# Shaping a minibinder against pilin

Our target is pilin from Gammaproteobacteria.

Target sequence: MAKSQVSRAVSESGSLKTVIEDCLNNGKTTVGEAAGECAIGATGSNILDGAAQSGETLAAGTGVPQVTLANTGAATIVATFGNSASTALKSTPTTVTWTRTTDGTWTCESTAAEKYNSSACPAA

Starting binder: MKKLSPKRKKKMKEIEDLFELMRKTFNTFYKNTKDPKKKREYTKGQKKILPKLIKRLLKELEEEDQ

Modelled complex:
Amino acid sequence: MAKSQVSRAVSESGSLKTVIEDCLNNGKTTVGEAAGECAIGATGSNILDGAAQSGETLAAGTGVPQVTLANTGAATIVATFGNSASTALKSTPTTVTWTRTTDGTWTCESTAAEKYNSSACPAA
Amino acid sequence: MKKLSPKRKKKMKEIEDLFELMRKTFNTFYKNTKDPKKKREYTKGQKKILPKLIKRLLKELEEEDQ
């Protein structure tokens, strides 16, 4: 259960890389719903916690990864386990973080126990 | 004591940008989470991620100097 949920979180948060790249290519470095802001458009996940950042309506019992953009082109996507996630992932702070450095490179780190992680997102 | 080569200067700037990014990430999470227990627990988790990213960049720099 926990290993598959970590893999889901990596995939769900990683899917947001594309919208972030599009936003940065258009000079949008603030997350929000206003004109000129980056609308993330994330879909609620029943294994994640986190409020909508750009006006999305989330189904009850779901959350979205939290996106941070910098005007340098750096960015993070932080997926935090919550709601229906396994208690193994909720009993300690457990996050999957994608980090974009200013050269456009994405890396993934997980604070889950190493046995739940894949090589695509190694333990922090 | 080694002087900063162009490659080392680039890596040091990347580290500085990571510090600033993590500060912004913390603020984003802090603003968007209503539960104080989760705010504290997530802050602890974020503080573990930053040193690992920095260690990776420094290790890459040492390997390039070989």

Every structure and every gain or loss in binding here is a computational prediction, untested by experiment.

## 1. Positions 21 and 56

We begin with isoleucine in place of the binder's Leu21 and glutamate in place of Arg56. Predicted affinity falls. Leu21, in the first helix, rests against pilin's Ala74, Ala75 and Thr76, while Arg56, in the second, only grazes pilin's Thr107. The variant cannot be placed reliably, but isoleucine, which branches nearer the backbone, may fit that strand poorly. The start remains our working design.

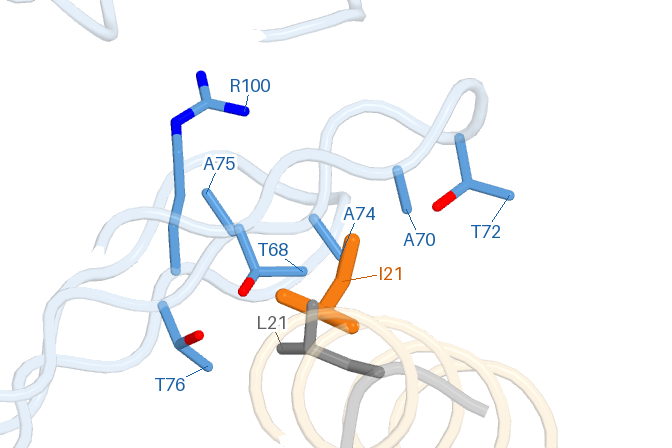
Isoleucine (orange) in place of Leu21 (gray), overlaid on the earlier pose near pilin's Ala74, Ala75 and Thr76 (blue). In every panel, a dashed line is a polar contact in that particular model; some don't hold up in repeat predictions, and the text doesn't count them.

## 2. Positions 46 and 52

Next, take alanine in place of Gln46 and tyrosine in place of Lys52, both in the second helix. This design is predicted to bind more weakly. Gln46 hardly reaches the target, but Lys52 forms a salt bridge with pilin's Glu109 and a hydrogen bond to its Ala123 backbone. We have no dependable new structure, though losing the positive charge is a plausible cost.

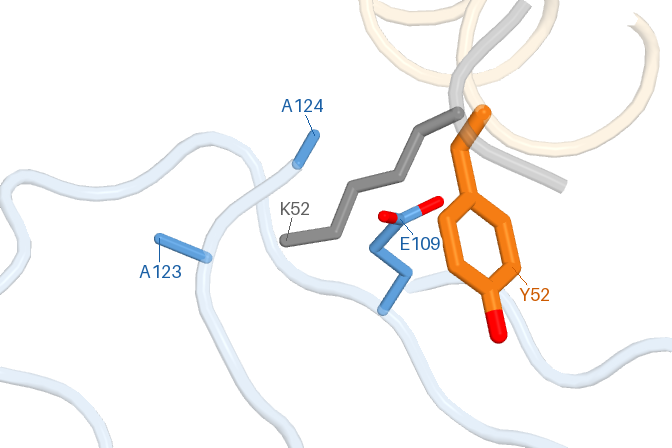
Tyrosine in place of Lys52, near pilin's Glu109, Ala123 and Ala124.

## 3. Positions 14 and 46

Now consider methionine in place of Glu14 and threonine in place of Gln46. The pair is predicted to strengthen binding. In the first helix, Glu14 holds a negative charge near pilin's negative Asp103. Methionine removes that repulsion and settles against both Asp103 and nearby Thr101, while the binder's Thr46 merely brushes pilin's Val78. The binder's Leu18, Lys24 and Phe29 also gain contacts, although Lys52 loses its hydrogen bond to the target backbone. Methionine looks the likelier contributor, but we cannot separate the mutations. Both enter the working design.

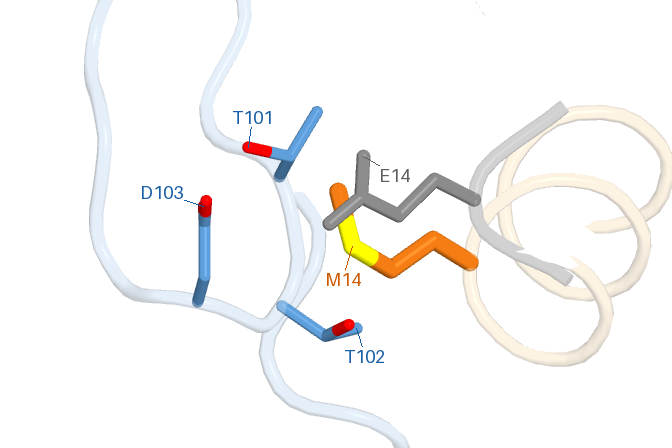
Methionine in place of Glu14, near pilin's Thr101, Thr102 and Asp103.

## 4. Positions 14 and 45

With leucine in place of Met14 and leucine in place of Gly45, predicted affinity falls sharply. Gly45, in the second helix, lies just within reach of pilin's Thr95 and Thr111. No trustworthy arrangement emerges, so added bulk there, a poorer fit than methionine's, or both could be responsible. We keep neither.

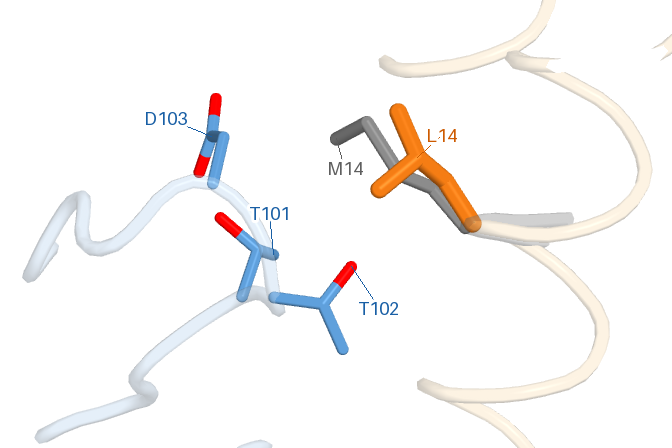
Leucine in place of Met14, overlaid on the earlier pose near pilin's Thr101 and Asp103.

## 5. Positions 41 and 45

Here we have serine in place of Glu41 and glutamate in place of Gly45. Together they are predicted to diminish binding. Serine keeps the contact with pilin's Pro93 and removes a like charge near its Asp49, while the new glutamate reaches pilin's Thr111. The binder's Tyr42 gains contacts too. Yet Leu18, Lys24 and Thr25 lose packing, suggesting that the second helix gains at the first one's expense.

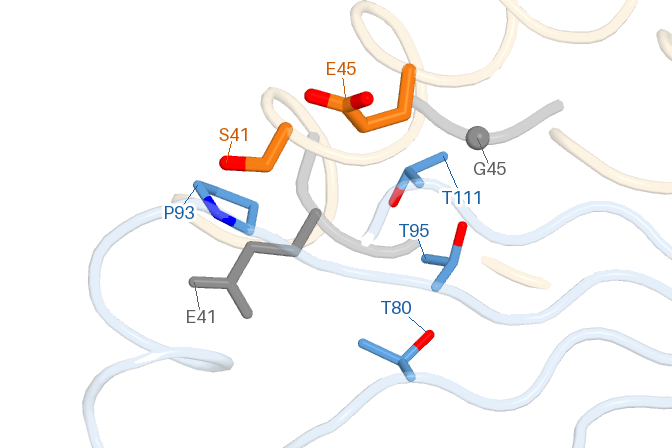
Serine in place of Glu41 and glutamate in place of Gly45, near pilin's Pro93 and Thr111.

## 6. Positions 24 and 49

This design carries glutamate in place of Lys24 and valine in place of Ile49. Predicted affinity rises. Lys24 lies against pilin's Ala70, whereas glutamate only skims its Thr68. In the second helix, the smaller valine still meets pilin's Thr97 and Glu109 but no longer its Ala124. These contacts do not explain the gain. Both mutations carry forward.

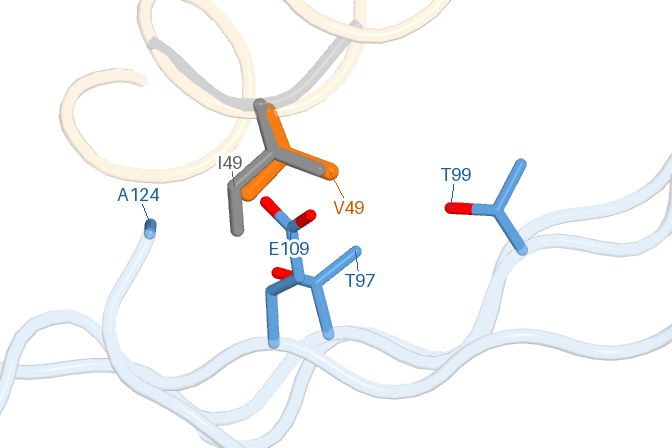
Valine in place of Ile49, near pilin's Thr97, Glu109 and Ala124.

## 7. Positions 24 and 33

Now we see leucine in place of Glu24 and phenylalanine in place of Thr33. They are predicted to stabilize the complex. Leucine offers pilin's Ala70 a nonpolar partner. Thr33, in the loop between the binder's helices, makes no lasting contact, but the phenylalanine reaches pilin's Asp49, Gly50 and Gln66. The binder's Tyr42 also picks up pilin's Pro93. Extra buried surface at either site could explain the result, and both mutations join the working design.

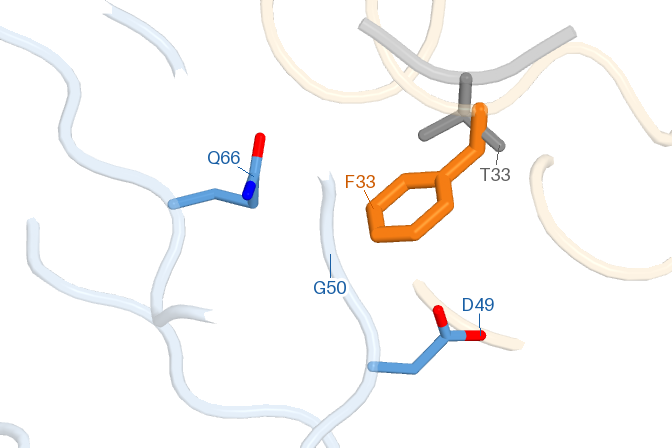
Phenylalanine in place of Thr33, near pilin's Asp49, Gly50 and Gln66.

## 8. Positions 14 and 46

What about leucine in place of Met14, with valine in place of Thr46? The design is predicted to bind far more weakly, and its placement is uncertain. Valine is about the size of threonine, which scarcely meets the target anyway. Suspicion therefore falls on losing methionine's flexible reach toward pilin's Thr101 and Asp103.

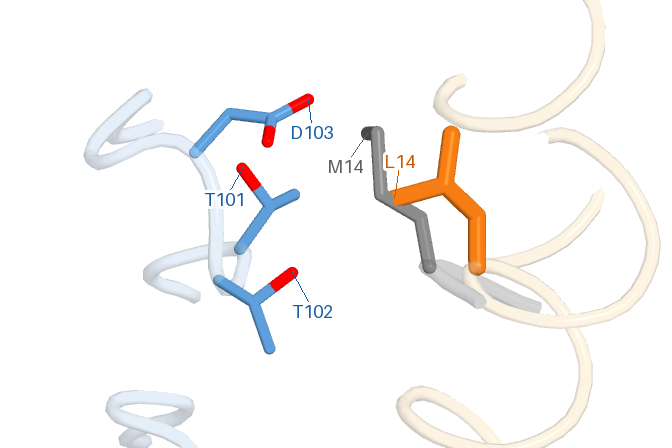
Leucine in place of Met14, near pilin's Thr101 and Asp103.

## 9. Positions 45 and 53

Take leucine in place of Gly45 and glutamine in place of Leu53. These are predicted to weaken binding greatly. The new leucine meets pilin's Val78 and Thr97, and position 53 trades pilin's Thr99 for Thr107. Meanwhile, the binder's Tyr42 loses its hold on pilin's Asp49 and Pro93, including a hydrogen bond to the aspartate. The new contacts may come at the price of displacing the second helix.

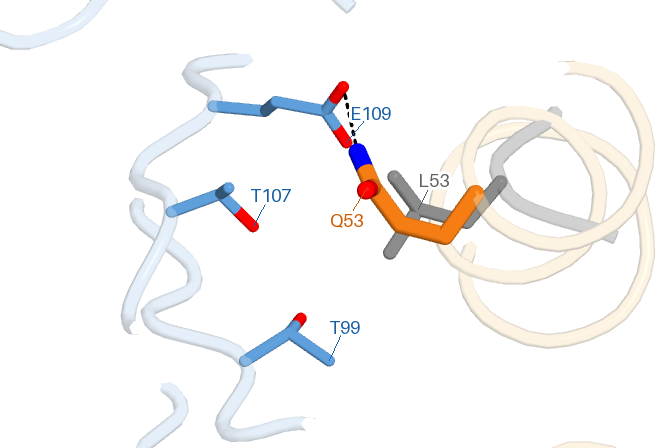
Glutamine in place of Leu53, near pilin's Thr99 and Thr107.

## 10. Positions 14 and 25

With isoleucine in place of Met14 and alanine in place of Thr25, predicted affinity falls steeply. The model gives no reliable geometry, so we reason from chemistry. Alanine lacks the hydroxyl for Thr25's hydrogen bond to pilin's Thr76, and isoleucine is shorter and stiffer than methionine. Either could loosen the first helix.

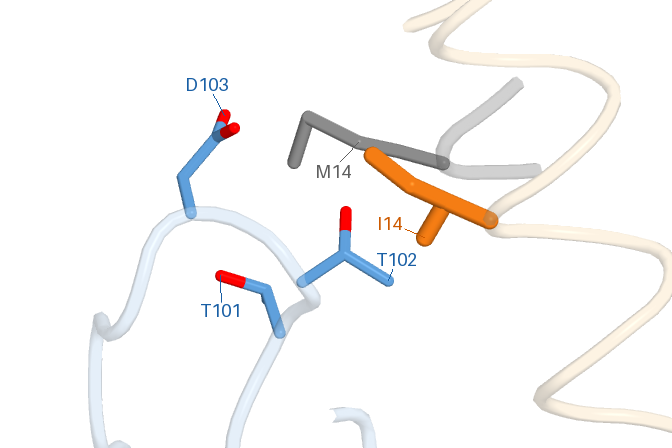
Isoleucine in place of Met14, near pilin's Thr101 and Asp103.

## 11. Positions 17 and 52

Next come leucine in place of Asp17 and valine in place of Lys52. They are predicted to destabilize the complex severely. Asp17, in the first helix, sits against pilin's polar Thr72 and Thr102, which may suit leucine less well. Valine cannot replace lysine's salt bridge to pilin's Glu109. The new contacts are unresolved, leaving both explanations open.

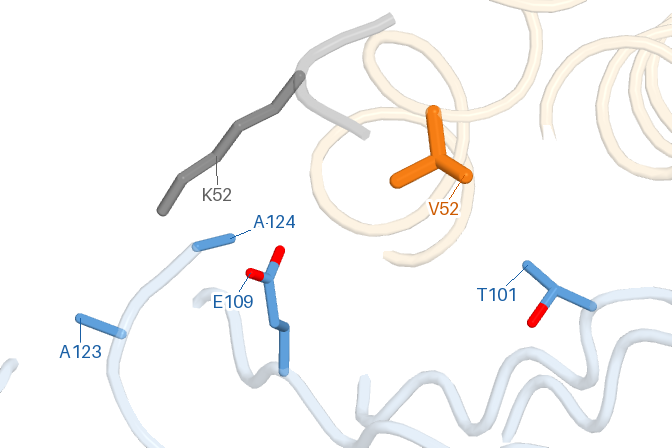
Valine in place of Lys52, overlaid on the earlier pose near pilin's Glu109 and Ala124.

## 12. Positions 20 and 45

Consider leucine in place of Glu20 and leucine in place of Gly45. Predicted affinity falls a long way. Position 20 goes from no steady contact to a glancing one with pilin's Ala70, and Leu45 meets pilin's Thr97. But the binder's Leu18 loses pilin's Thr101, and Tyr42 again lets go of pilin's Asp49. That echo of design 9 points toward bulk at position 45.

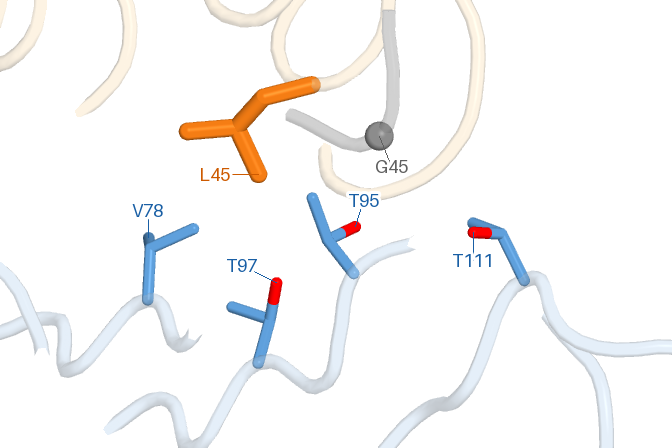
Leucine in place of Gly45, near pilin's Thr95, Thr97 and Thr111.

## 13. Positions 14 and 42

This time it is glutamate in place of Met14 and lysine in place of Tyr42. The pair is predicted to diminish binding drastically, and no convincing complex appears. Glutamate presumably restores the repulsion with pilin's Asp103. Lysine could pair with pilin's Asp49, but lacks the broad ring that tyrosine lays against that residue, Thr80 and Pro93.

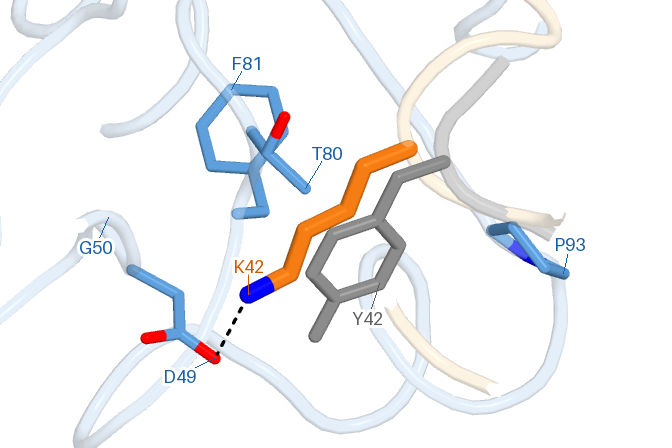
Lysine in place of Tyr42, near pilin's Asp49, Thr80 and Pro93.

## 14. Positions 21 and 24

With methionine in place of Leu21 and valine in place of Leu24, the design is predicted to bind much more weakly. The leucines cover pilin's Ala70 and its strand from Ala74 to Thr76. We cannot tell where their replacements sit, but both are nonpolar too, so shape and reach probably matter here.

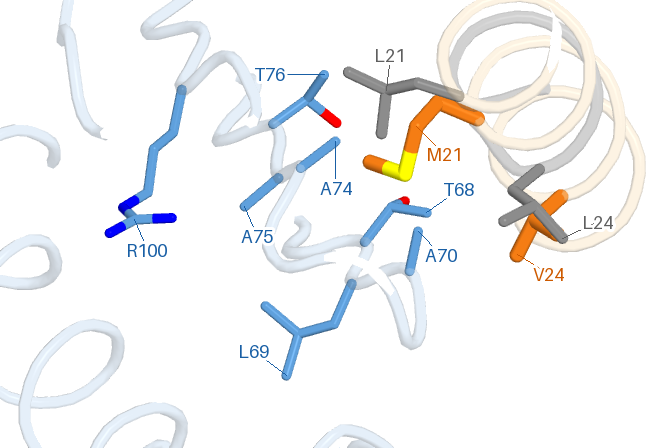
Methionine in place of Leu21 and valine in place of Leu24, near pilin's Ala70, Ala74 and Thr76.

## 15. Positions 41 and 50

Now take aspartate in place of Glu41 and lysine in place of Leu50. Predicted affinity falls sharply. Glu41 touches pilin's Pro93, and Leu50, further along the same helix, leans on pilin's Thr76 and Thr99. Without a clear structure, we can only infer that aspartate falls short or that lysine buries an unpaired charge.

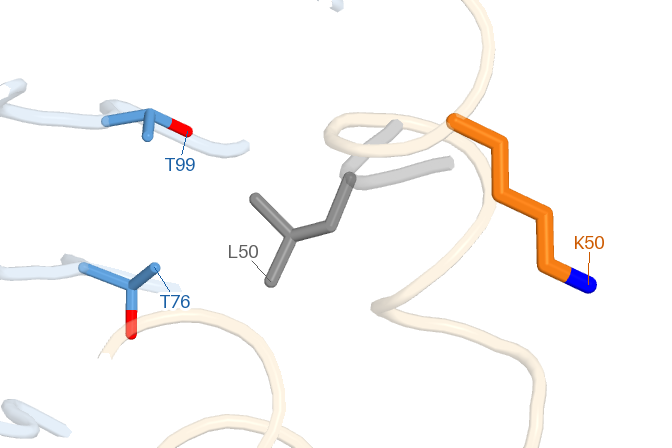
Lysine in place of Leu50, overlaid on the earlier pose near pilin's Thr76 and Thr99.

## 16. Positions 13 and 52

Here we have phenylalanine in place of Lys13 and tyrosine in place of Lys52. They are predicted to weaken binding substantially. Lys13, in the first helix, only skirts pilin's Thr72. Although the variant's position is unclear, losing Lys52's salt bridge to pilin's Glu109 is again a likely cost.

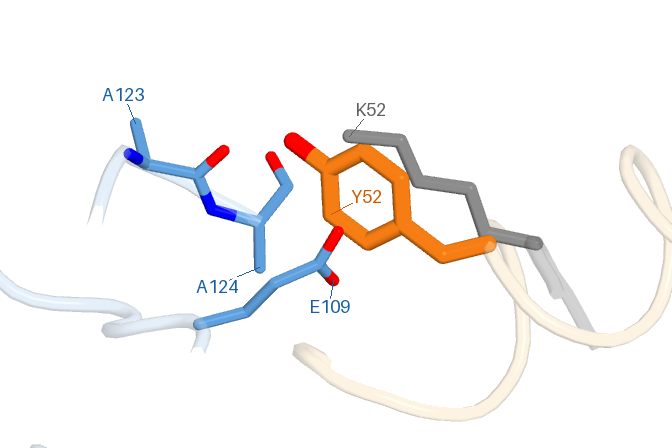
Tyrosine in place of Lys52, overlaid on the earlier pose near pilin's Glu109 and Ala124.

## What this pilin wants from a binder

Design 7 is the best overall and is predicted to bind far more tightly than the start. Its new residues are Met14, Leu24, Phe33, Thr46 and Val49.

Final binder: MKKLSPKRKKKMKMIEDLFELMRLTFNTFYKNFKDPKKKREYTKGTKKVLPKLIKRLLKELEEEDQ

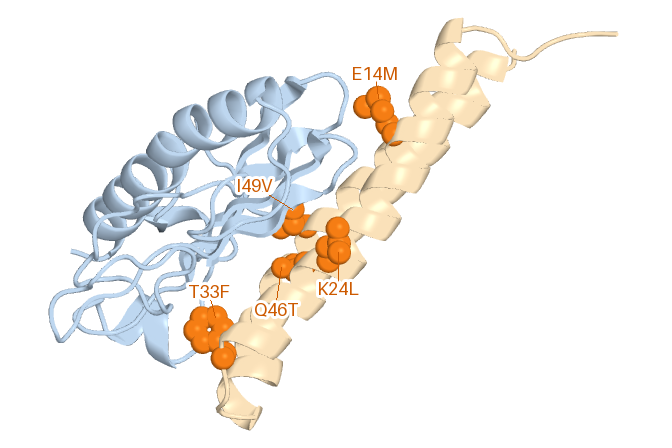
The final complex, with pilin pale blue, the binder pale orange and side chains that differ from the start as orange spheres.

Our mutations all come in pairs, so lessons about single positions are inferences. The predictions favor nonpolar side chains over pilin's strands, which are rich in alanine and threonine: leucine at binder positions 18, 21, 24, 50 and 53, and valine at 49. They favor flexible, uncharged methionine at 14, and aromatic rings at 29, 33 and 42 around pilin's Gln66 and Asp49.

Polar partners complete the modelled interface. The binder's Thr25, Thr28 and Asn32 form hydrogen bonds to pilin's Thr76, Thr68 and Gln66, respectively, while the binder's Lys38 and Lys52 pair with pilin's Asp49 and Glu109.

Finally, the predictions favor keeping glycine at binder position 45. They argue against an acid at 14, a charge at 50, losing the positive charge at 52, and assuming that one nonpolar side chain can stand in for another.